# Fitting a minibinder to a DUF2513 domain

The binder covers a surface made of two loops, an adjoining helix and a short strand on a DUF2513 domain-containing protein from Hyphomicrobiales. All structures here are models, and each verdict on binding is a prediction from the modelled interface, not a measurement.

Target: MKRDMDLVRKILIAIENSVDDEPGTIDLPHDDYNDVTVFQHVRLMHEGNLIHAVEGRGFDKSAPWYPHSLTWHGHDFLDAVRDDAIWARVRMREKESGYTLPLEGLYQLAIFELNNKLGLIGG

Starting binder, 82 residues: SDEEFLELFREQLEELKLFARRRRMAYVRYYARSIAEGIRELGFRPEDFEEPVPEPEDPEEFERAVRAAEEAYRVVERRLRQ

Each candidate makes one or more swaps in the parent sequence, the best design up to that point, and is compared with it.

## Around the target's H30 and F59

Binder A26, in helix 2, rests against target H30. What does A26->Y do?

Result: The candidate is predicted to bind worse. Tyrosine also reaches target D35 and F39, but several contacts elsewhere disappear, so the ring may be too bulky here.

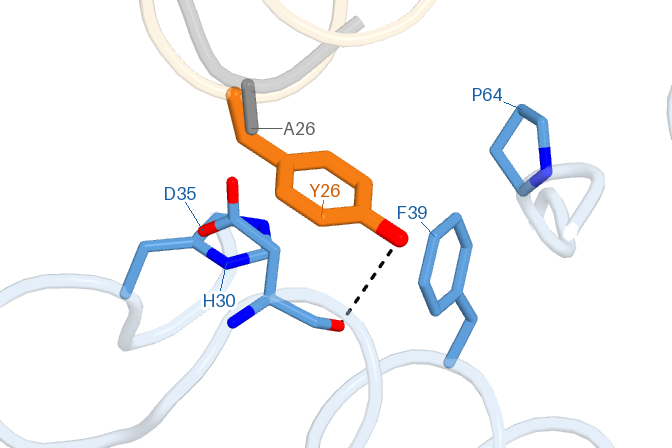
A26->Y near target H30, D35 and F39, with the old side chain gray, the new one orange and target residues blue. Each close-up shows one of several predicted models, with close polar atoms joined by dashes; the discussion ignores those that don't recur across predictions.

In helix 1, binder Q12 lies along target R57, G58 and F59. How does Q12->Y fare?

Result: Predicted binding is far worse, and the model cannot place the binder reliably. A large ring probably crowds this loop.

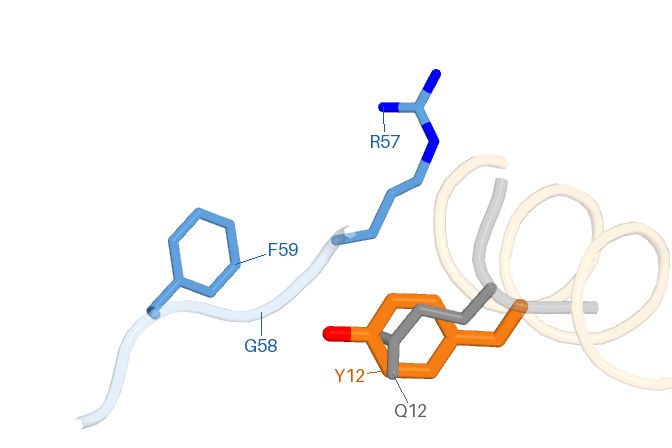
Q12->Y beside target R57, G58 and F59.

Binder G38, in helix 2, only grazes target F59. What follows from G38->D?

Result: This candidate is expected to bind far worse. Aspartate finds no lasting partner, and binder F5 and L8 lose contacts with the F59 loop. Glycine may leave room that the target's ring needs.

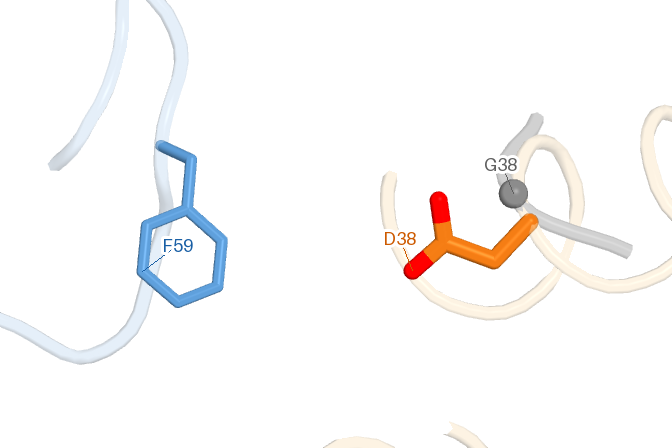
G38->D next to target F59.

Binder D58 sits in a loop, without steady target contact. What about D58->E?

Result: It is predicted to bind better and becomes the parent sequence. Glutamate makes no steady contact either. Binder F9 now meets target F59 while other contacts fade, and these shifts do not explain the gain.

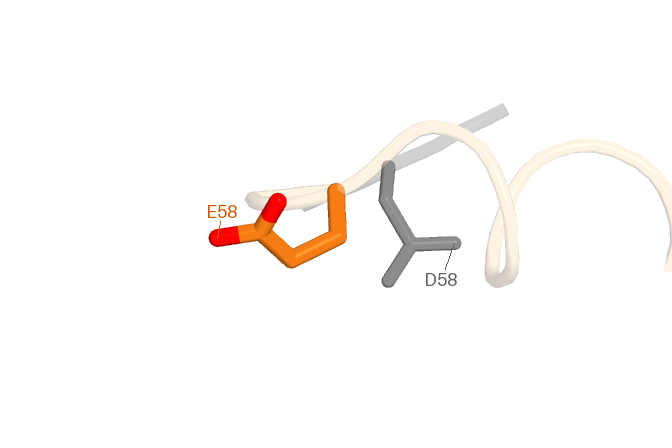
D58->E, with no target residue close enough to draw.

## Helix 2 and the loop before it

Binder F9 touches target F59, loop residue R24 hydrogen-bonds to the target backbone from G24 to I26, and R29 forms a salt bridge with target D35. What comes of F9->R/R24->H/R29->E?

Result: The prediction is far worse binding, with no dependable placement of the binder. Glutamate could repel target D35, though the swaps cannot be separated.

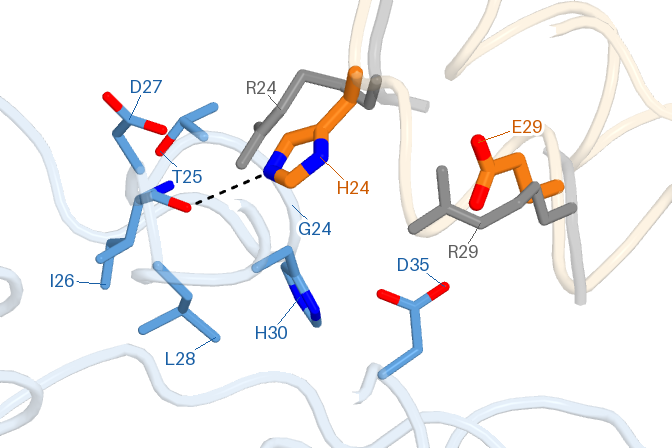
R24->H and R29->E near target G24 to L28 and D35.

Binder Y30 spreads over the target loop from G58 to P64, hydrogen-bonding to D60. Binder S34 hydrogen-bonds to the backbone of target F59, which G38 skims. How does Y30->A/S34->D/G38->P compare?

Result: It is predicted to bind worse. Alanine keeps only target P64. The aspartate adds a hydrogen bond to target S62 and the proline leans on F59, apparently too little to replace the ring.

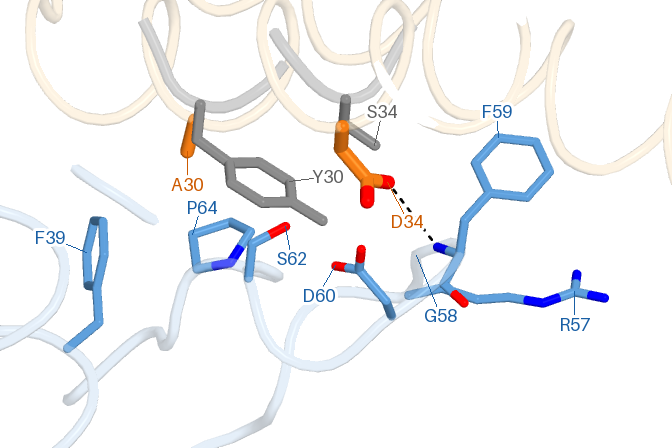
Y30->A and S34->D beside target F59, D60, S62 and P64.

In helix 2, binder M25 and E41 have no steady partners, and A26 meets target H30. What happens with M25->T/A26->L/E41->Q?

Result: Predicted binding improves, and all three swaps enter the parent sequence. Threonine touches target H30, glutamine hydrogen-bonds to the F59 backbone, and leucine nestles among target L28, H30, D35, V38 and F39. Leucine plausibly suits this largely nonpolar patch where tyrosine is too big, but the credit belongs to the group.

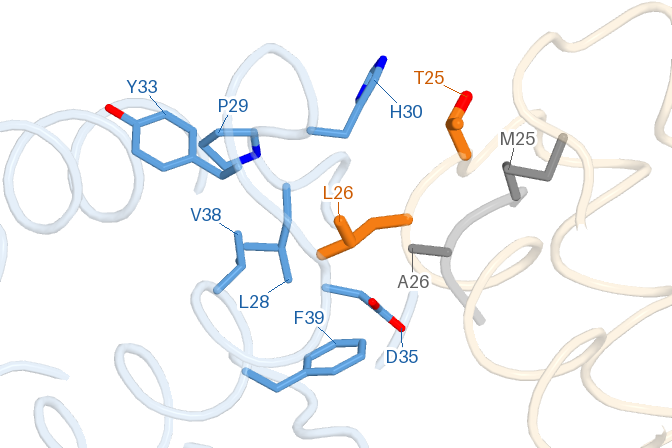
A26->L and M25->T near target L28, H30, V38 and F39.

Binder R24 contacts target T25 and D27, Y30 spans target D35, F39 and the D60 loop, and E37 brushes target F59. What does R24->H/Y30->E/E37->F bring?

Result: The candidate is predicted to bind worse. Histidine stays against target T25 and D27, and phenylalanine covers F59 and D60. Glutamate, however, puts a negative charge near target D60, a likely cost, and binder R33 loses its salt bridge there.

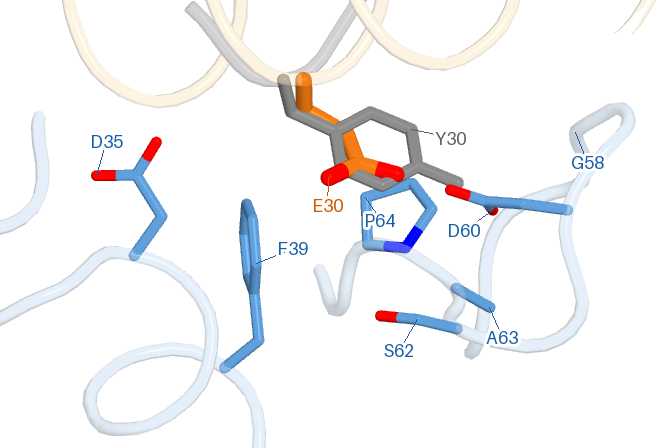
Y30->E among target D35, F39, D60 and P64.

Binder F9 rests on target F59, R22 on target T25, and R24 on target D27, with a hydrogen bond to the T25 backbone. What is the effect of F9->E/R22->E/R24->Q?

Result: Far worse binding is predicted. Binder E9 still reaches target F59, but E22 loses contact and Q24 makes only glancing ones. Trading positive charge for negative probably sits badly with this acidic part of the target.

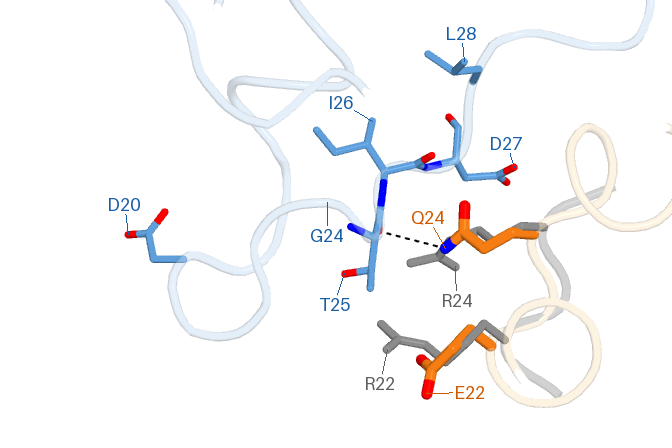
R24->Q and R22->E near target D20, T25, I26 and D27.

Binder F19 touches target G24 and Y66. Binder Y27 lies against target L28, F39 and Y66 and hydrogen-bonds to the W65 backbone, while E37 grazes target F59. How does F19->Y/Y27->A/E37->F do?

Result: It is predicted to bind far worse. Binder Y19 gains a hydrogen bond to the target G24 backbone and F37 covers F59 and D60, but alanine hardly reaches Y66. The space left by the Y27 ring is the likeliest cause.

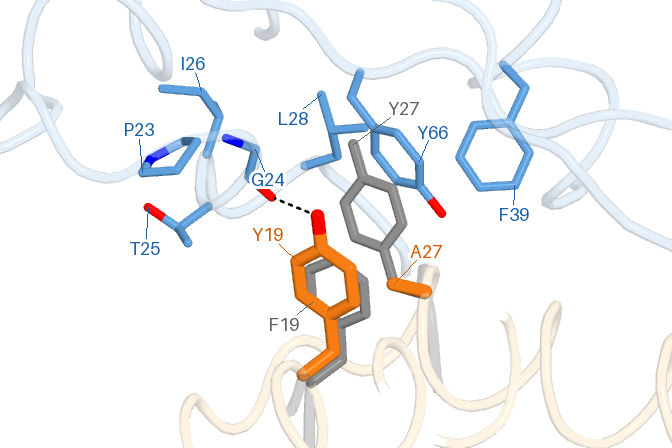
Y27->A and F19->Y near target G24, L28, F39 and Y66.

## Across both helices and their connecting loop

Binder F9 meets target F59, loop residue R23 skims target D27, and L26 fills the patch around target V38. What changes with F9->W/R23->M/L26->V?

Result: Predicted binding is about the same, so the parent sequence stays. Each new residue keeps its predecessor's partners, suggesting that a smaller branched nonpolar side chain also serves at position 26.

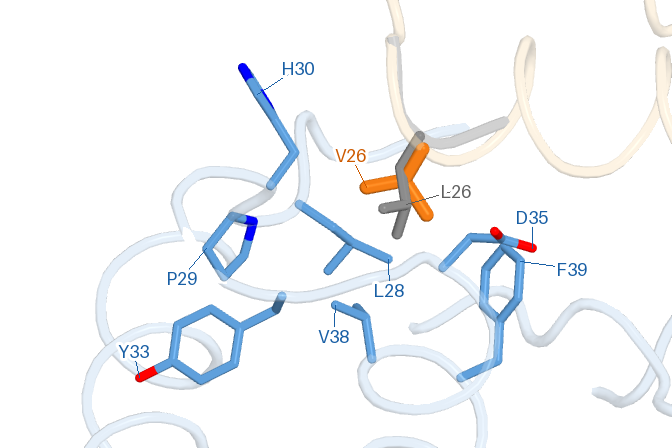
L26->V among target L28, H30, V38 and F39.

Binder L8 touches target R57 and F59, L26 occupies its nonpolar patch, and R29 lightly contacts target H30, Y33 and D35. Where does L8->Q/L26->Q/R29->Q lead?

Result: This candidate is expected to bind far worse. Binder Q8 trades target R57 for a hydrogen bond to the D60 backbone, Q26 keeps only target L28, and Q29 loses contact. A polar amide probably cannot replace leucine against target V38 and F39.

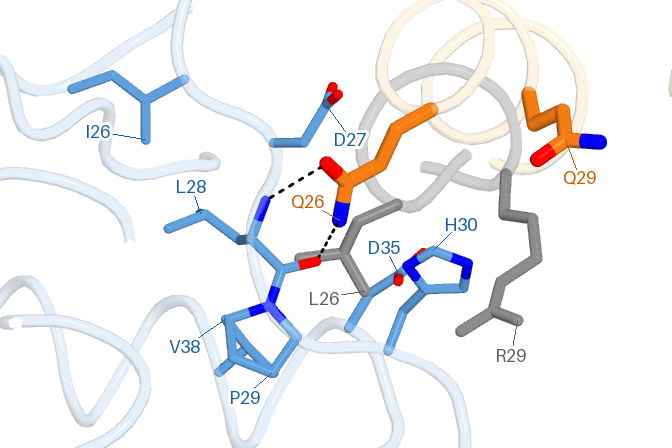
L26->Q and R29->Q near target L28, H30, D35 and V38.

Binder E11 forms a salt bridge with target R57, while R29 and G38 brush target D35 and F59, respectively. What about E11->K/R29->H/G38->V?

Result: The model predicts worse binding. Lysine faces the like charge of target R57, and histidine only skims D35. Valine presses on target F59, and binder S34 loses its hydrogen bond there. Repulsion and crowding may both contribute.

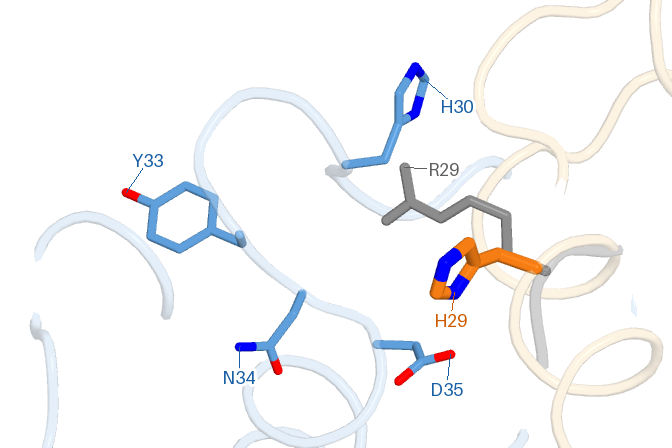
R29->H near target H30, Y33 and D35.

Binder Q12 hydrogen-bonds to the target R57 backbone and touches F59, R24 contacts target T25 and D27, and I39 has no steady partner. What results from Q12->D/R24->F/I39->L?

Result: The candidate is predicted to bind better and takes over as the parent sequence. Aspartate forms a salt bridge with target R57, phenylalanine lies across target T25, I26 and D27, and leucine stays clear of the target. The flat ring may suit that stretch of loop, though no swap is isolated here.

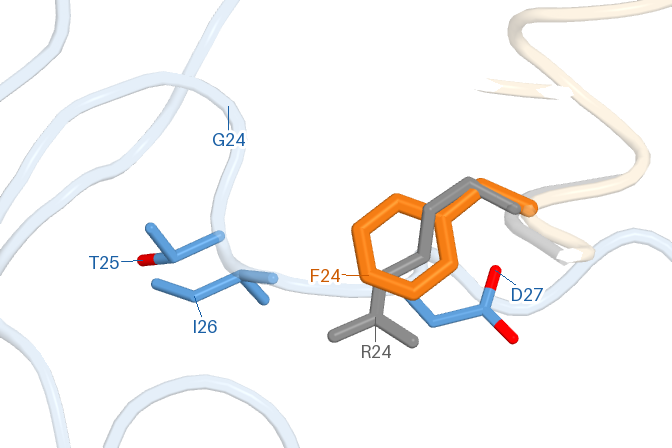
R24->F beside target G24, T25, I26 and D27.

Binder D12 pairs with target R57 and touches F59. What happens on reverting it with D12->Q?

Result: Predicted binding hardly changes, and D12 is kept. Glutamine rests on target G58 and F59 without the salt bridge. The preceding gain therefore probably owes more to binder F24, L39 or both.

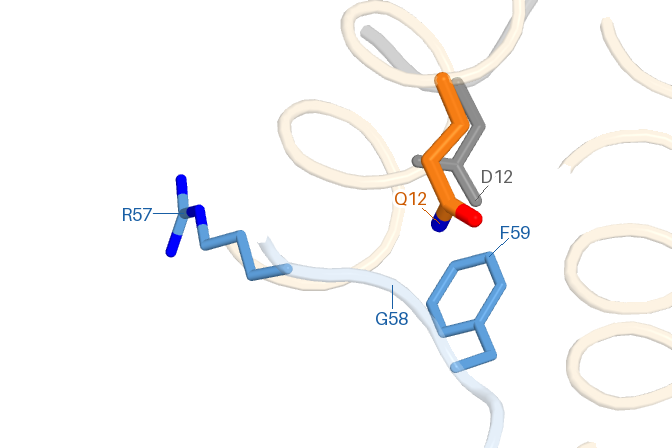
D12->Q beside target R57, G58 and F59.

Binder E11 pairs with target R57, F19 touches target G24 and Y66, and Y27 contacts target L28, F39, W65 and Y66. How does E11->L/F19->L/Y27->Q fare?

Result: It is predicted to bind far worse. Binder L11 only grazes target R57, and L19 loses contact. Q27 keeps target Y66 and hydrogen-bonds to the I26 backbone, but gives up L28, F39 and W65. Losing both rings near target Y66 is probably costly.

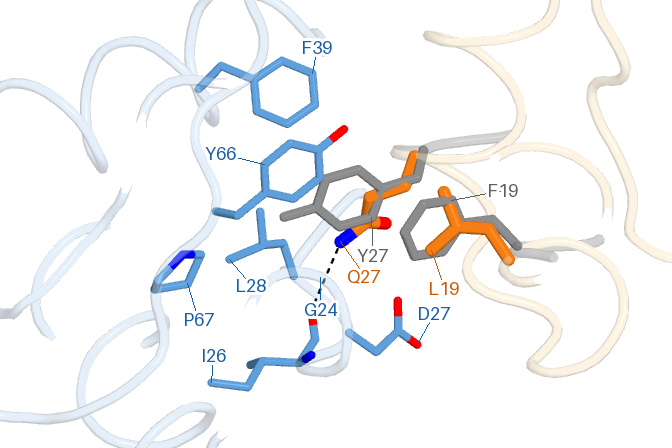
Y27->Q and F19->L near target I26, L28, F39 and Y66.

Binder E11 bridges to target R57, F24 covers target T25 to D27, and loop residue E55 sits near the like-charged target D35. What does E11->D/F24->L/E55->L do?

Result: Predicted binding is worse. The shorter aspartate misses target R57, L24 no longer reaches target I26, and L55 has no steady contact. These losses seem to outweigh any relief from repulsion.

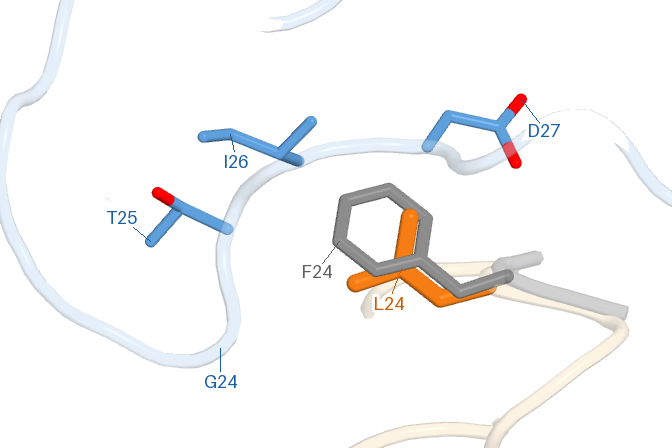
F24->L beside target T25, I26 and D27.

## The whole interface

The best design carries Q12->D/R24->F/M25->T/A26->L/I39->L/E41->Q/D58->E. It is predicted to bind far better than the start, with a confidently modelled interface.

Final binder: SDEEFLELFREDLEELKLFARRRFTLYVRYYARSIAEGLRQLGFRPEDFEEPVPEPEEPEEFERAVRAAEEAYRVVERRLRQ

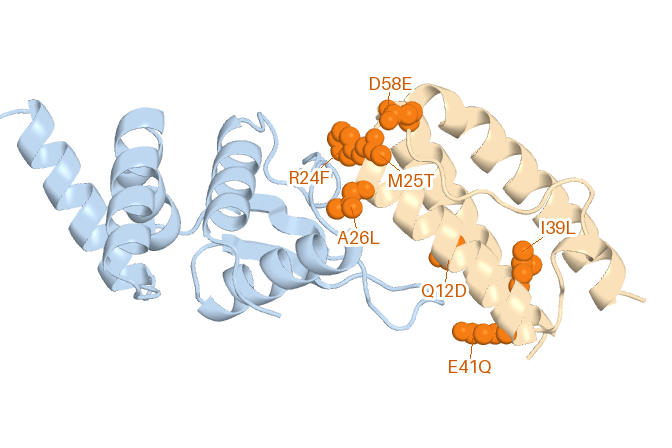
The final complex, with the target pale blue, the binder pale orange and side chains that differ from the start as orange spheres.

What does this target want from a binder? Much of the evidence comes from grouped swaps, but the predictions favor a nonpolar centre. That means leucine or valine at binder position 26, against target L28, V38 and F39, flanked by binder Y27 and Y30, whose rings also offer hydrogen bonds. They favor aromatic rings at binder positions 19 and 24 too, along the target loop from G24 to D27.

Around that centre, the favored design has complementary charges: binder E11 toward target R57, and binder R29 and R33 toward target D35, with R33 also reaching D60. Binder F5 and L8 lie against target F59, while S34 and Q41 hydrogen-bond to its backbone. Binder position 12 accepts aspartate or glutamine.

The predictions argue against tyrosine at binder positions 12 and 26, glutamine at 26, replacing G38, removing the central rings, and placing like charges opposite target R57, D35 or D60.